The binder, a nanobody, covers a surface formed by a helix, several strands and nearby loops of a DUF1508 domain-containing protein from Cyanobacteriota. All structures, and all verdicts on whether an edit helps, harms or preserves binding, are computed rather than measured.

Target sequence: MRAPAAERYVLRENCTGSYLSLNHQTQSIEGVSSVEAAWNYHSHEGAVNHALLIGQTHGETPDVVKLA

Starting nanobody: QWQLVESGGGLVQAGGSLRLSCTASGFDIELFLMGWYRQTAGNEREWVAFIDSLGITTYADSVKGRFTISRDNAKNTVYLQMNSLKPEDTAVYYCAAILHIALRGRPSRVTYWGQGTPVTVSS

Predicted starting complex, target first:
Amino acid sequence: MRAPAAERYVLRENCTGSYLSLNHQTQSIEGVSSVEAAWNYHSHEGAVNHALLIGQTHGETPDVVKLA
Amino acid sequence: QWQLVESGGGLVQAGGSLRLSCTASGFDIELFLMGWYRQTAGNEREWVAFIDSLGITTYADSVKGRFTISRDNAKNTVYLQMNSLKPEDTAVYYCAAILHIALRGRPSRVTYWGQGTPVTVSS
């Protein structure tokens, strides 16, 4: 599915600078080194909700970063 | 505030069909492993089916060929189509959303459960 042209958001872990993505084989949220590999959210609310969930579960809330 | 809400349960004759729905609010199911479990009185919950983020499905042997799990991420909903129902399928059916996190070598797992929807299959 093509990402909307107007808005895309990714999550970034502050302590490592890694972006977050889903590894489909393990079904796990993992760090990736490039923004191009990061999971893209199409709404700010969706990104924030997931960032808060990850922070609640894993102890550090990632940043929500808007892509140009 | 996160919720999973199941619906579609009820009373049905053996050989009949039901379609269960599970709608999430407060989070998007897209990243989650979604599943159905069922529970009879005095027993632990039994896994029924999973559908992953790519749509790949797996089933318990007891329901294979009769039940179909599907997801509609746009509606934030997971379904369980139950065909050729038997009295042994009588149970409370629970939706589950499972997220694995493996950051900095520290694995963790979160499971969210719905309230359950009862299904009774009469002979």
């Amino acid at each position: 599915m093509r990402a909307p042209a107007a808005e895309r958001y990714v999550l970034r872990e502050n302590c490592t600078g890694s972006y977050l993505s889903l590894n489909h084989q393990t079904q796990s949220i993992e760090g990736v080194s490039s923004v191009e590999a990061a999971w893209n959210y199409h709404s700010h609310e969706g990104a924030v909700n997931h960032a808060l969930l990850i922070g609640q579960t894993h102890g550090e809330t990632p940043d929500v970063v808007k892509l140009a | 505030q996160w919720q999973l809400v199941e619906s579609g349960g009820g009373l049905v004759q053996a050989g009949g069909s039901l379609r269960l729905s599970c709608t999430a609010s407060g989070f998007d199911i897209e990243l989650f492993l979604m599943g159905w479990y069922r529970q009879t009185a005095g027993n632990e919950r039994e896994w029924v089916a999973f559908i992953d983020s790519l749509g790949i499905t797996t089933y318990a042997d007891s329901v294979k060929g009769r039940f179909t799990i599907s997801r509609d991420n746009a509606k934030n909903t997971v379904y369980l189509q139950m065909n050729s129902l038997k009295p042994e399928d009588t149970a409370v059916y629970y939706c589950a959303a499972i997220l694995h996190i493996a950051l900095r070598g520290r694995p963790s797992r979160v499971t969210y459960w719905g309230q359950g929807t009862p299904v009774t299959v009469s002979s």

Residues are numbered sequentially along each chain, not by an antibody scheme. Each step edits the working design, the best so far, and is compared with it.

## Step 1: Position 103

What does p.Leu103Ser do in CDR3?

Prediction: It gives a predicted loss and is dropped. Leucine rests against target Leu20, Ile29, Glu30 and His58. Small, polar serine probably cannot fill that space, though its placement is uncertain.

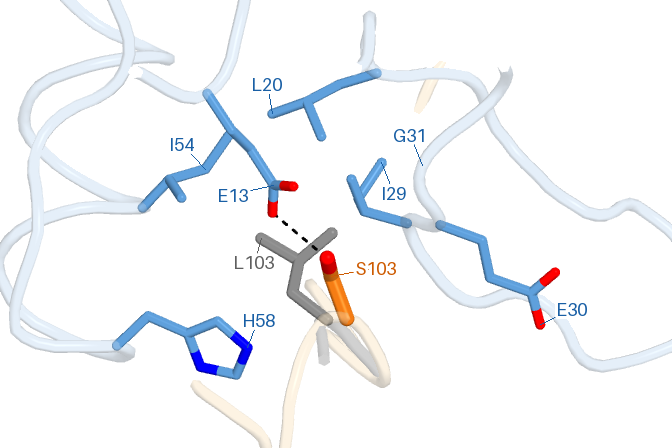
Edit p.Leu103Ser, old side chain gray and new orange, with target Leu20, Ile29, Glu30 and His58 in blue. Dashes in these pictures mark polar contacts in a single prediction; only those that persist from model to model count as bonds in the text.

## Step 2: Position 54

How does p.Leu54Gly fare in CDR2?

Prediction: The score is about level, so leucine stays. Glycine gives up most of the contact with target His24, which suggests that this packing contributes little.

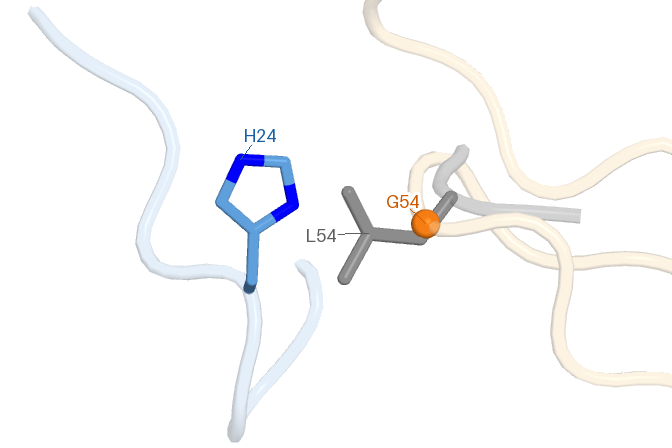
Edit p.Leu54Gly beside target His24.

## Step 3: Position 30

What follows from p.Glu30Leu in CDR1?

Prediction: The variant is predicted to bind more tightly and becomes the working design. Both residues lie against target Trp39, but nonpolar leucine plausibly suits the aromatic ring better. Elsewhere, binder Tyr112 gains a hydrogen bond to target Thr57, and binder Leu99 loses contact with target Ile29.

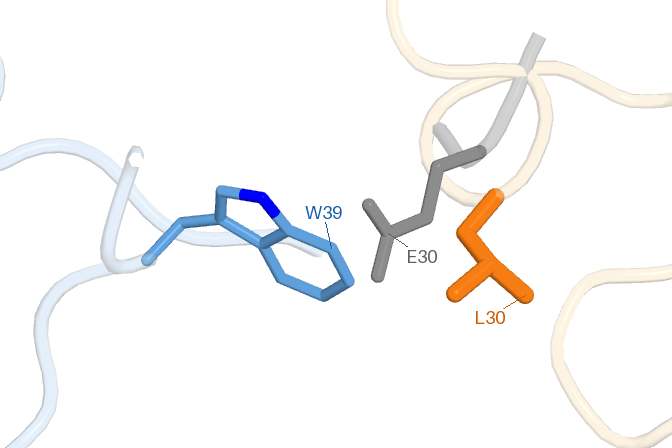
Edit p.Glu30Leu beside target Trp39.

## Step 4: Position 100

Does p.His100Thr matter in CDR3?

Prediction: Predicted binding holds steady, and histidine stays. Either residue touches target Ser28 and forms a backbone hydrogen bond with target Ile29, which requires no particular side chain.

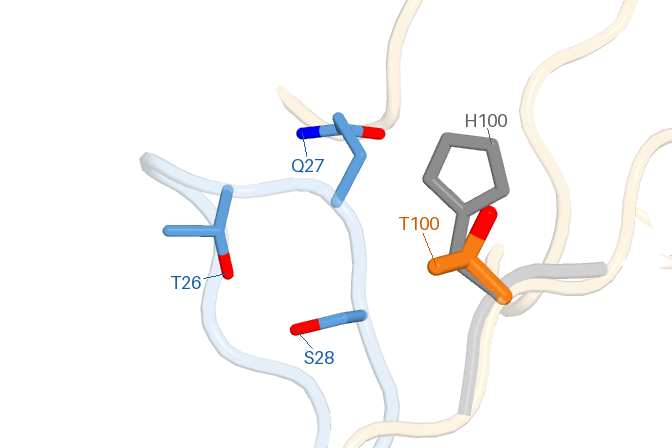
Edit p.His100Thr near target Gln27 and Ser28.

## Step 5: Position 102

How does p.Ala102Arg compare in CDR3?

Prediction: It comes out ahead in the prediction and is kept. The backbone bond to target Ile29 persists, and arginine adds no contact itself. Binder Ser108 and the backbone of binder Leu103 gain hydrogen bonds to target His58, so the benefit may be indirect.

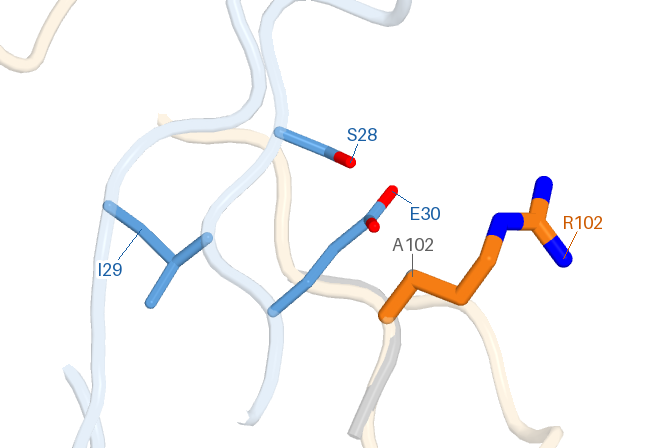
Edit p.Ala102Arg with target Ser28, Ile29 and Glu30.

## Step 6: Position 104

What happens with p.Arg104Lys in CDR3?

Prediction: Lysine is inferior by the score, so arginine remains. Arginine forms salt bridges with target Glu13 and Glu60. Lysine keeps only the latter and stops touching target Thr16. Losing the polar bond to Glu13 may be the cost.

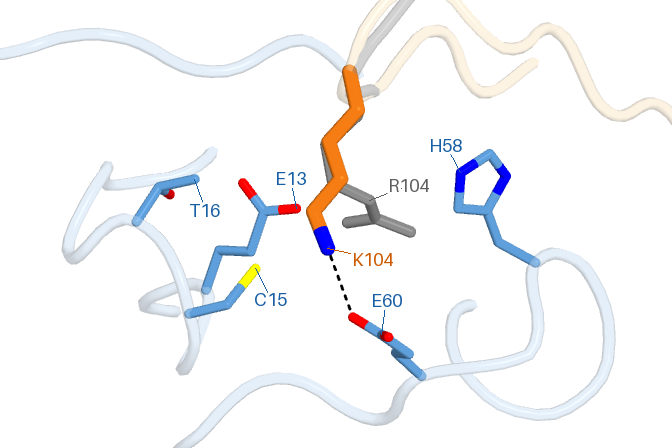
Edit p.Arg104Lys with target Glu13, Thr16 and Glu60.

## Step 7: Position 107

What does p.Pro107Thr bring to CDR3?

Prediction: It brings a predicted gain and is carried forward. Both residues merely graze target His58, so direct contacts do not explain the result. Removing proline may let the loop adjust: binder Arg102 now meets target Thr26 and Ser28, although binder Arg106 loses a backbone bond to target His58.

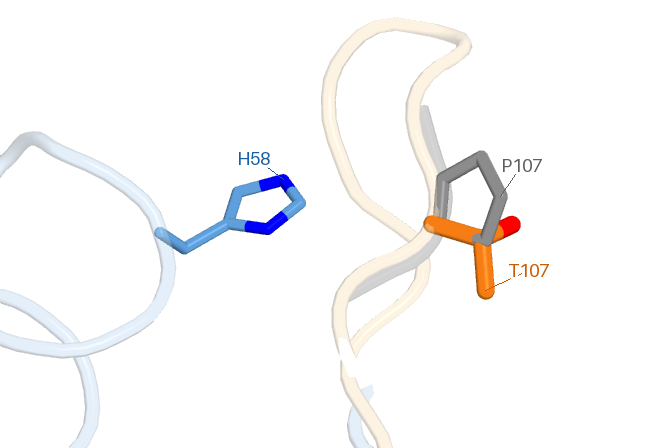
Edit p.Pro107Thr near target His58.

## Step 8: Positions 100 and 110

How do p.His100Thr and p.Val110Ser fare together in CDR3?

Prediction: The pair is superior by the score, and both edits are kept. Threonine preserves histidine's contacts, while serine retains valine's packing against target Thr57 and adds a hydrogen bond to it. Since p.His100Thr alone is neutral in an earlier design, serine is the likelier contributor.

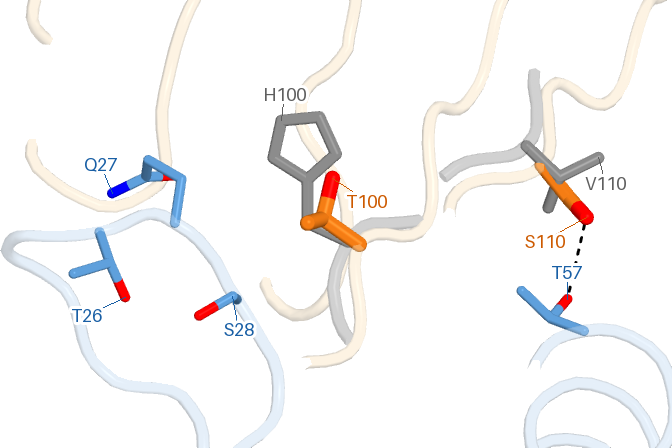
Edits p.His100Thr and p.Val110Ser with target Ser28 and Thr57.

## Step 9: Position 101

What is the effect of p.Ile101Thr in CDR3?

Prediction: The designs roughly tie, and isoleucine stays. It nestles against target Ile54, Thr57 and His58 on the helix. Threonine loses the Thr57 contact but hydrogen-bonds to His58, and that bond and its similarly branched shape may compensate.

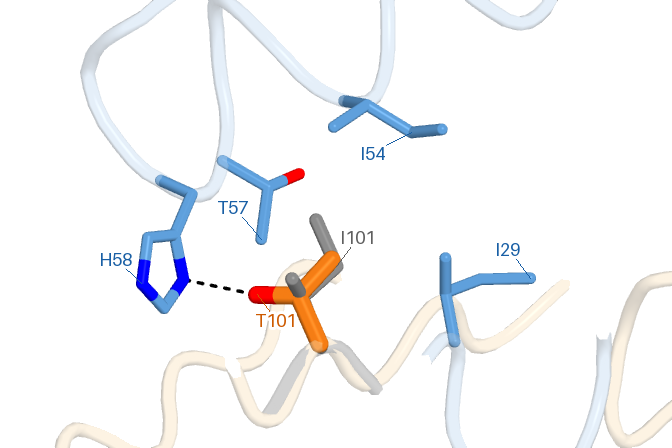
Edit p.Ile101Thr with target Ile54, Thr57 and His58.

## Step 10: Position 102

Does p.Arg102Ile make a difference?

Prediction: Computed binding is essentially unchanged, so arginine is retained. Isoleucine keeps the contact with target Ser28 and the backbone bond to target Ile29, and also touches target Glu30. A positive charge seems unnecessary here.

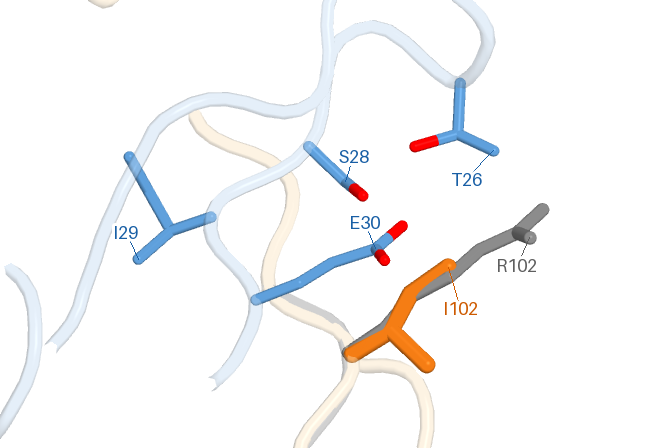
Edit p.Arg102Ile with target Ser28, Ile29 and Glu30.

## Step 11: Position 104

Where does p.Arg104Asn rank?

Prediction: It ranks about level and is not adopted. Arginine's packing against target Glu13 and Cys15, and its salt bridge to Glu13, give way to a hydrogen bond with that glutamate. A neutral partner apparently suffices.

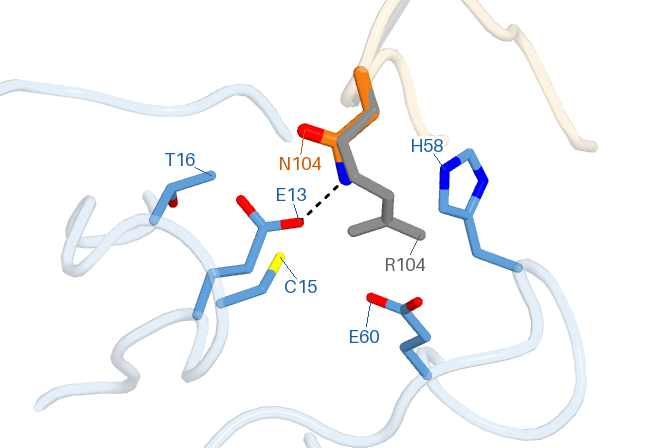
Edit p.Arg104Asn near target Glu13 and Cys15.

## Step 12: Positions 101 and 103

What do p.Ile101Leu and p.Leu103Ile do together?

Prediction: This variant is predicted to bind more weakly, and neither edit is kept. Binder Leu101 adds contact with target Ile29. Binder Ile103 still touches target His58, but loses the backbone bond to it and the packing against target Leu20 and Glu30. Shape seems to matter beyond hydrophobicity, though neither edit can be blamed alone.

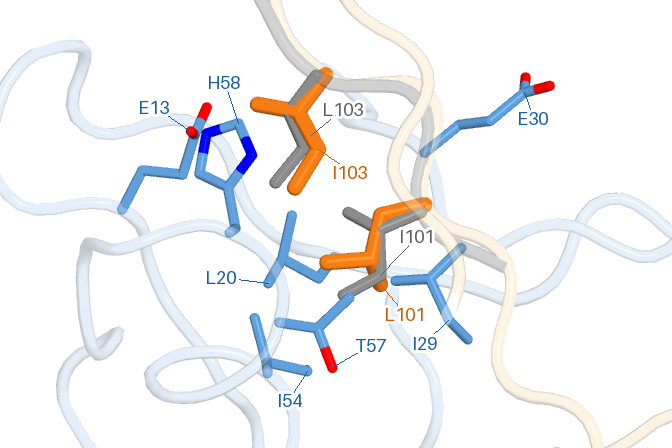
Edits p.Ile101Leu and p.Leu103Ile with target Leu20, Ile29, Glu30 and His58.

## Step 13: Position 99

How does p.Leu99Asn perform in CDR3?

Prediction: It comes out behind in the prediction, so leucine stays. Packing against target Leu53 is exchanged for a hydrogen bond to target His50, which probably does not repay the lost hydrophobic contact.

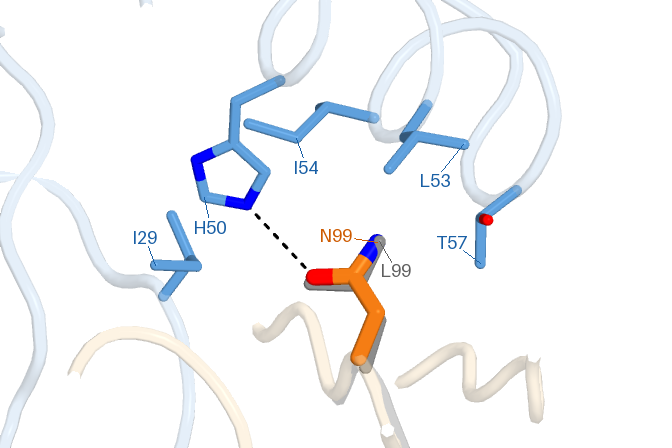
Edit p.Leu99Asn near target His50 and Leu53.

## Step 14: Position 104

What comes of p.Arg104His?

Prediction: The score hardly moves, and the working design stands. Like asparagine, histidine replaces arginine's salt bridge and packing with a hydrogen bond to target Glu13, supporting the idea that this partner matters more than charge.

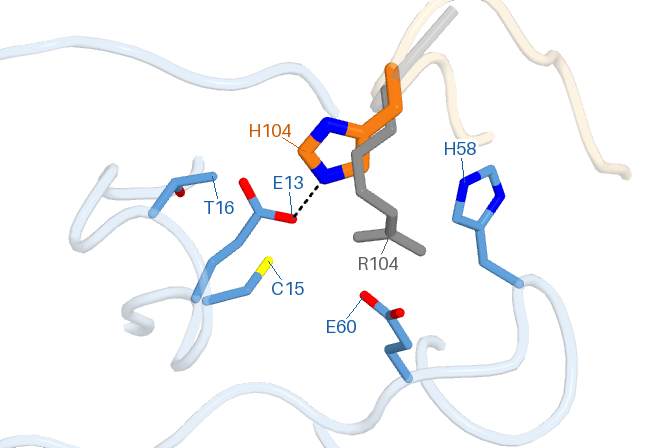
Edit p.Arg104His near target Glu13 and Cys15.

## Step 15: Position 101

How does p.Ile101Asn compare?

Prediction: The result is a predicted loss, and isoleucine remains. Asparagine touches target Ile54 and His58 but not Thr57, and binder Phe32 loses contact with target His50. Unlike threonine, asparagine offers neither branching next to the backbone nor a bond to His58, which may explain the difference.

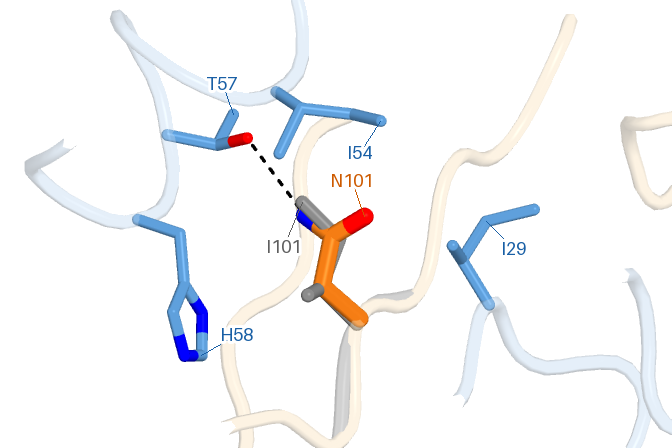
Edit p.Ile101Asn with target Ile54, Thr57 and His58.

## Step 16: Positions 101 and 104

What happens when p.Ile101His accompanies p.Arg104Asn?

Prediction: The predicted loss is large, and both are discarded. Binder His101 adds contact with target Ile29 and a hydrogen bond to target Thr57, while asparagine again bonds to target Glu13. However, binder Phe32, Asp52 and Leu103 lose contact with target His50, Gln27 and Leu20, respectively. Because p.Arg104Asn alone is neutral, histidine is the likely cause, perhaps because its bulky ring displaces the binder.

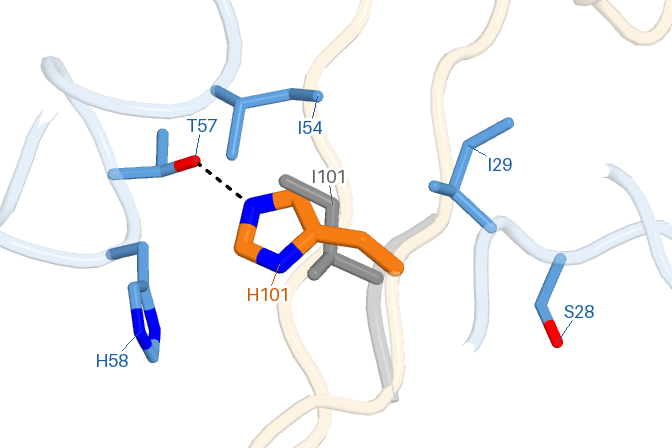
Edit p.Ile101His with target Ile29, Ile54, Thr57 and His58.

## The overall best

The design from step 8 is far superior to the start by the score. It carries p.Glu30Leu, p.His100Thr, p.Ala102Arg, p.Pro107Thr and p.Val110Ser, and its interface is modelled with confidence.

Final sequence: QWQLVESGGGLVQAGGSLRLSCTASGFDILLFLMGWYRQTAGNEREWVAFIDSLGITTYADSVKGRFTISRDNAKNTVYLQMNSLKPEDTAVYYCAAILTIRLRGRTSRSTYWGQGTPVTVSS

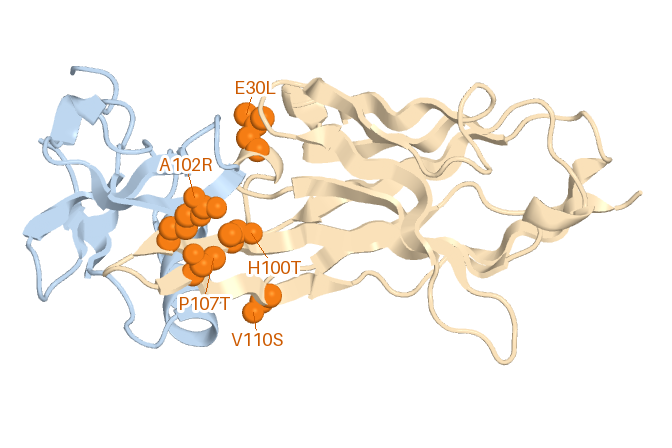
The final complex, target pale blue and binder pale orange, with side chains that differ from the start as orange spheres.

## What this target wants

The predictions favor a CDR3 that pairs its backbone with target Ile29 through binder positions 100 and 102, where side chains can vary. Close-fitting packing appears to carry the interface: binder Leu99 against target Leu53, binder Leu103 against target Leu20 and His58, and a beta-branched isoleucine or threonine at binder position 101 against the helix.

Around this core, they favor binder Leu30 on target Trp39, binder Thr107 over proline, and probably binder Ser110 bonding to target Thr57. At binder position 104, arginine, asparagine or histidine can supply a polar bond to target Glu13.

In the binder, the predictions argue against serine at 103, asparagine at 99 or 101, lysine at 104, exchanging the residues at 101 and 103, and probably histidine at 101.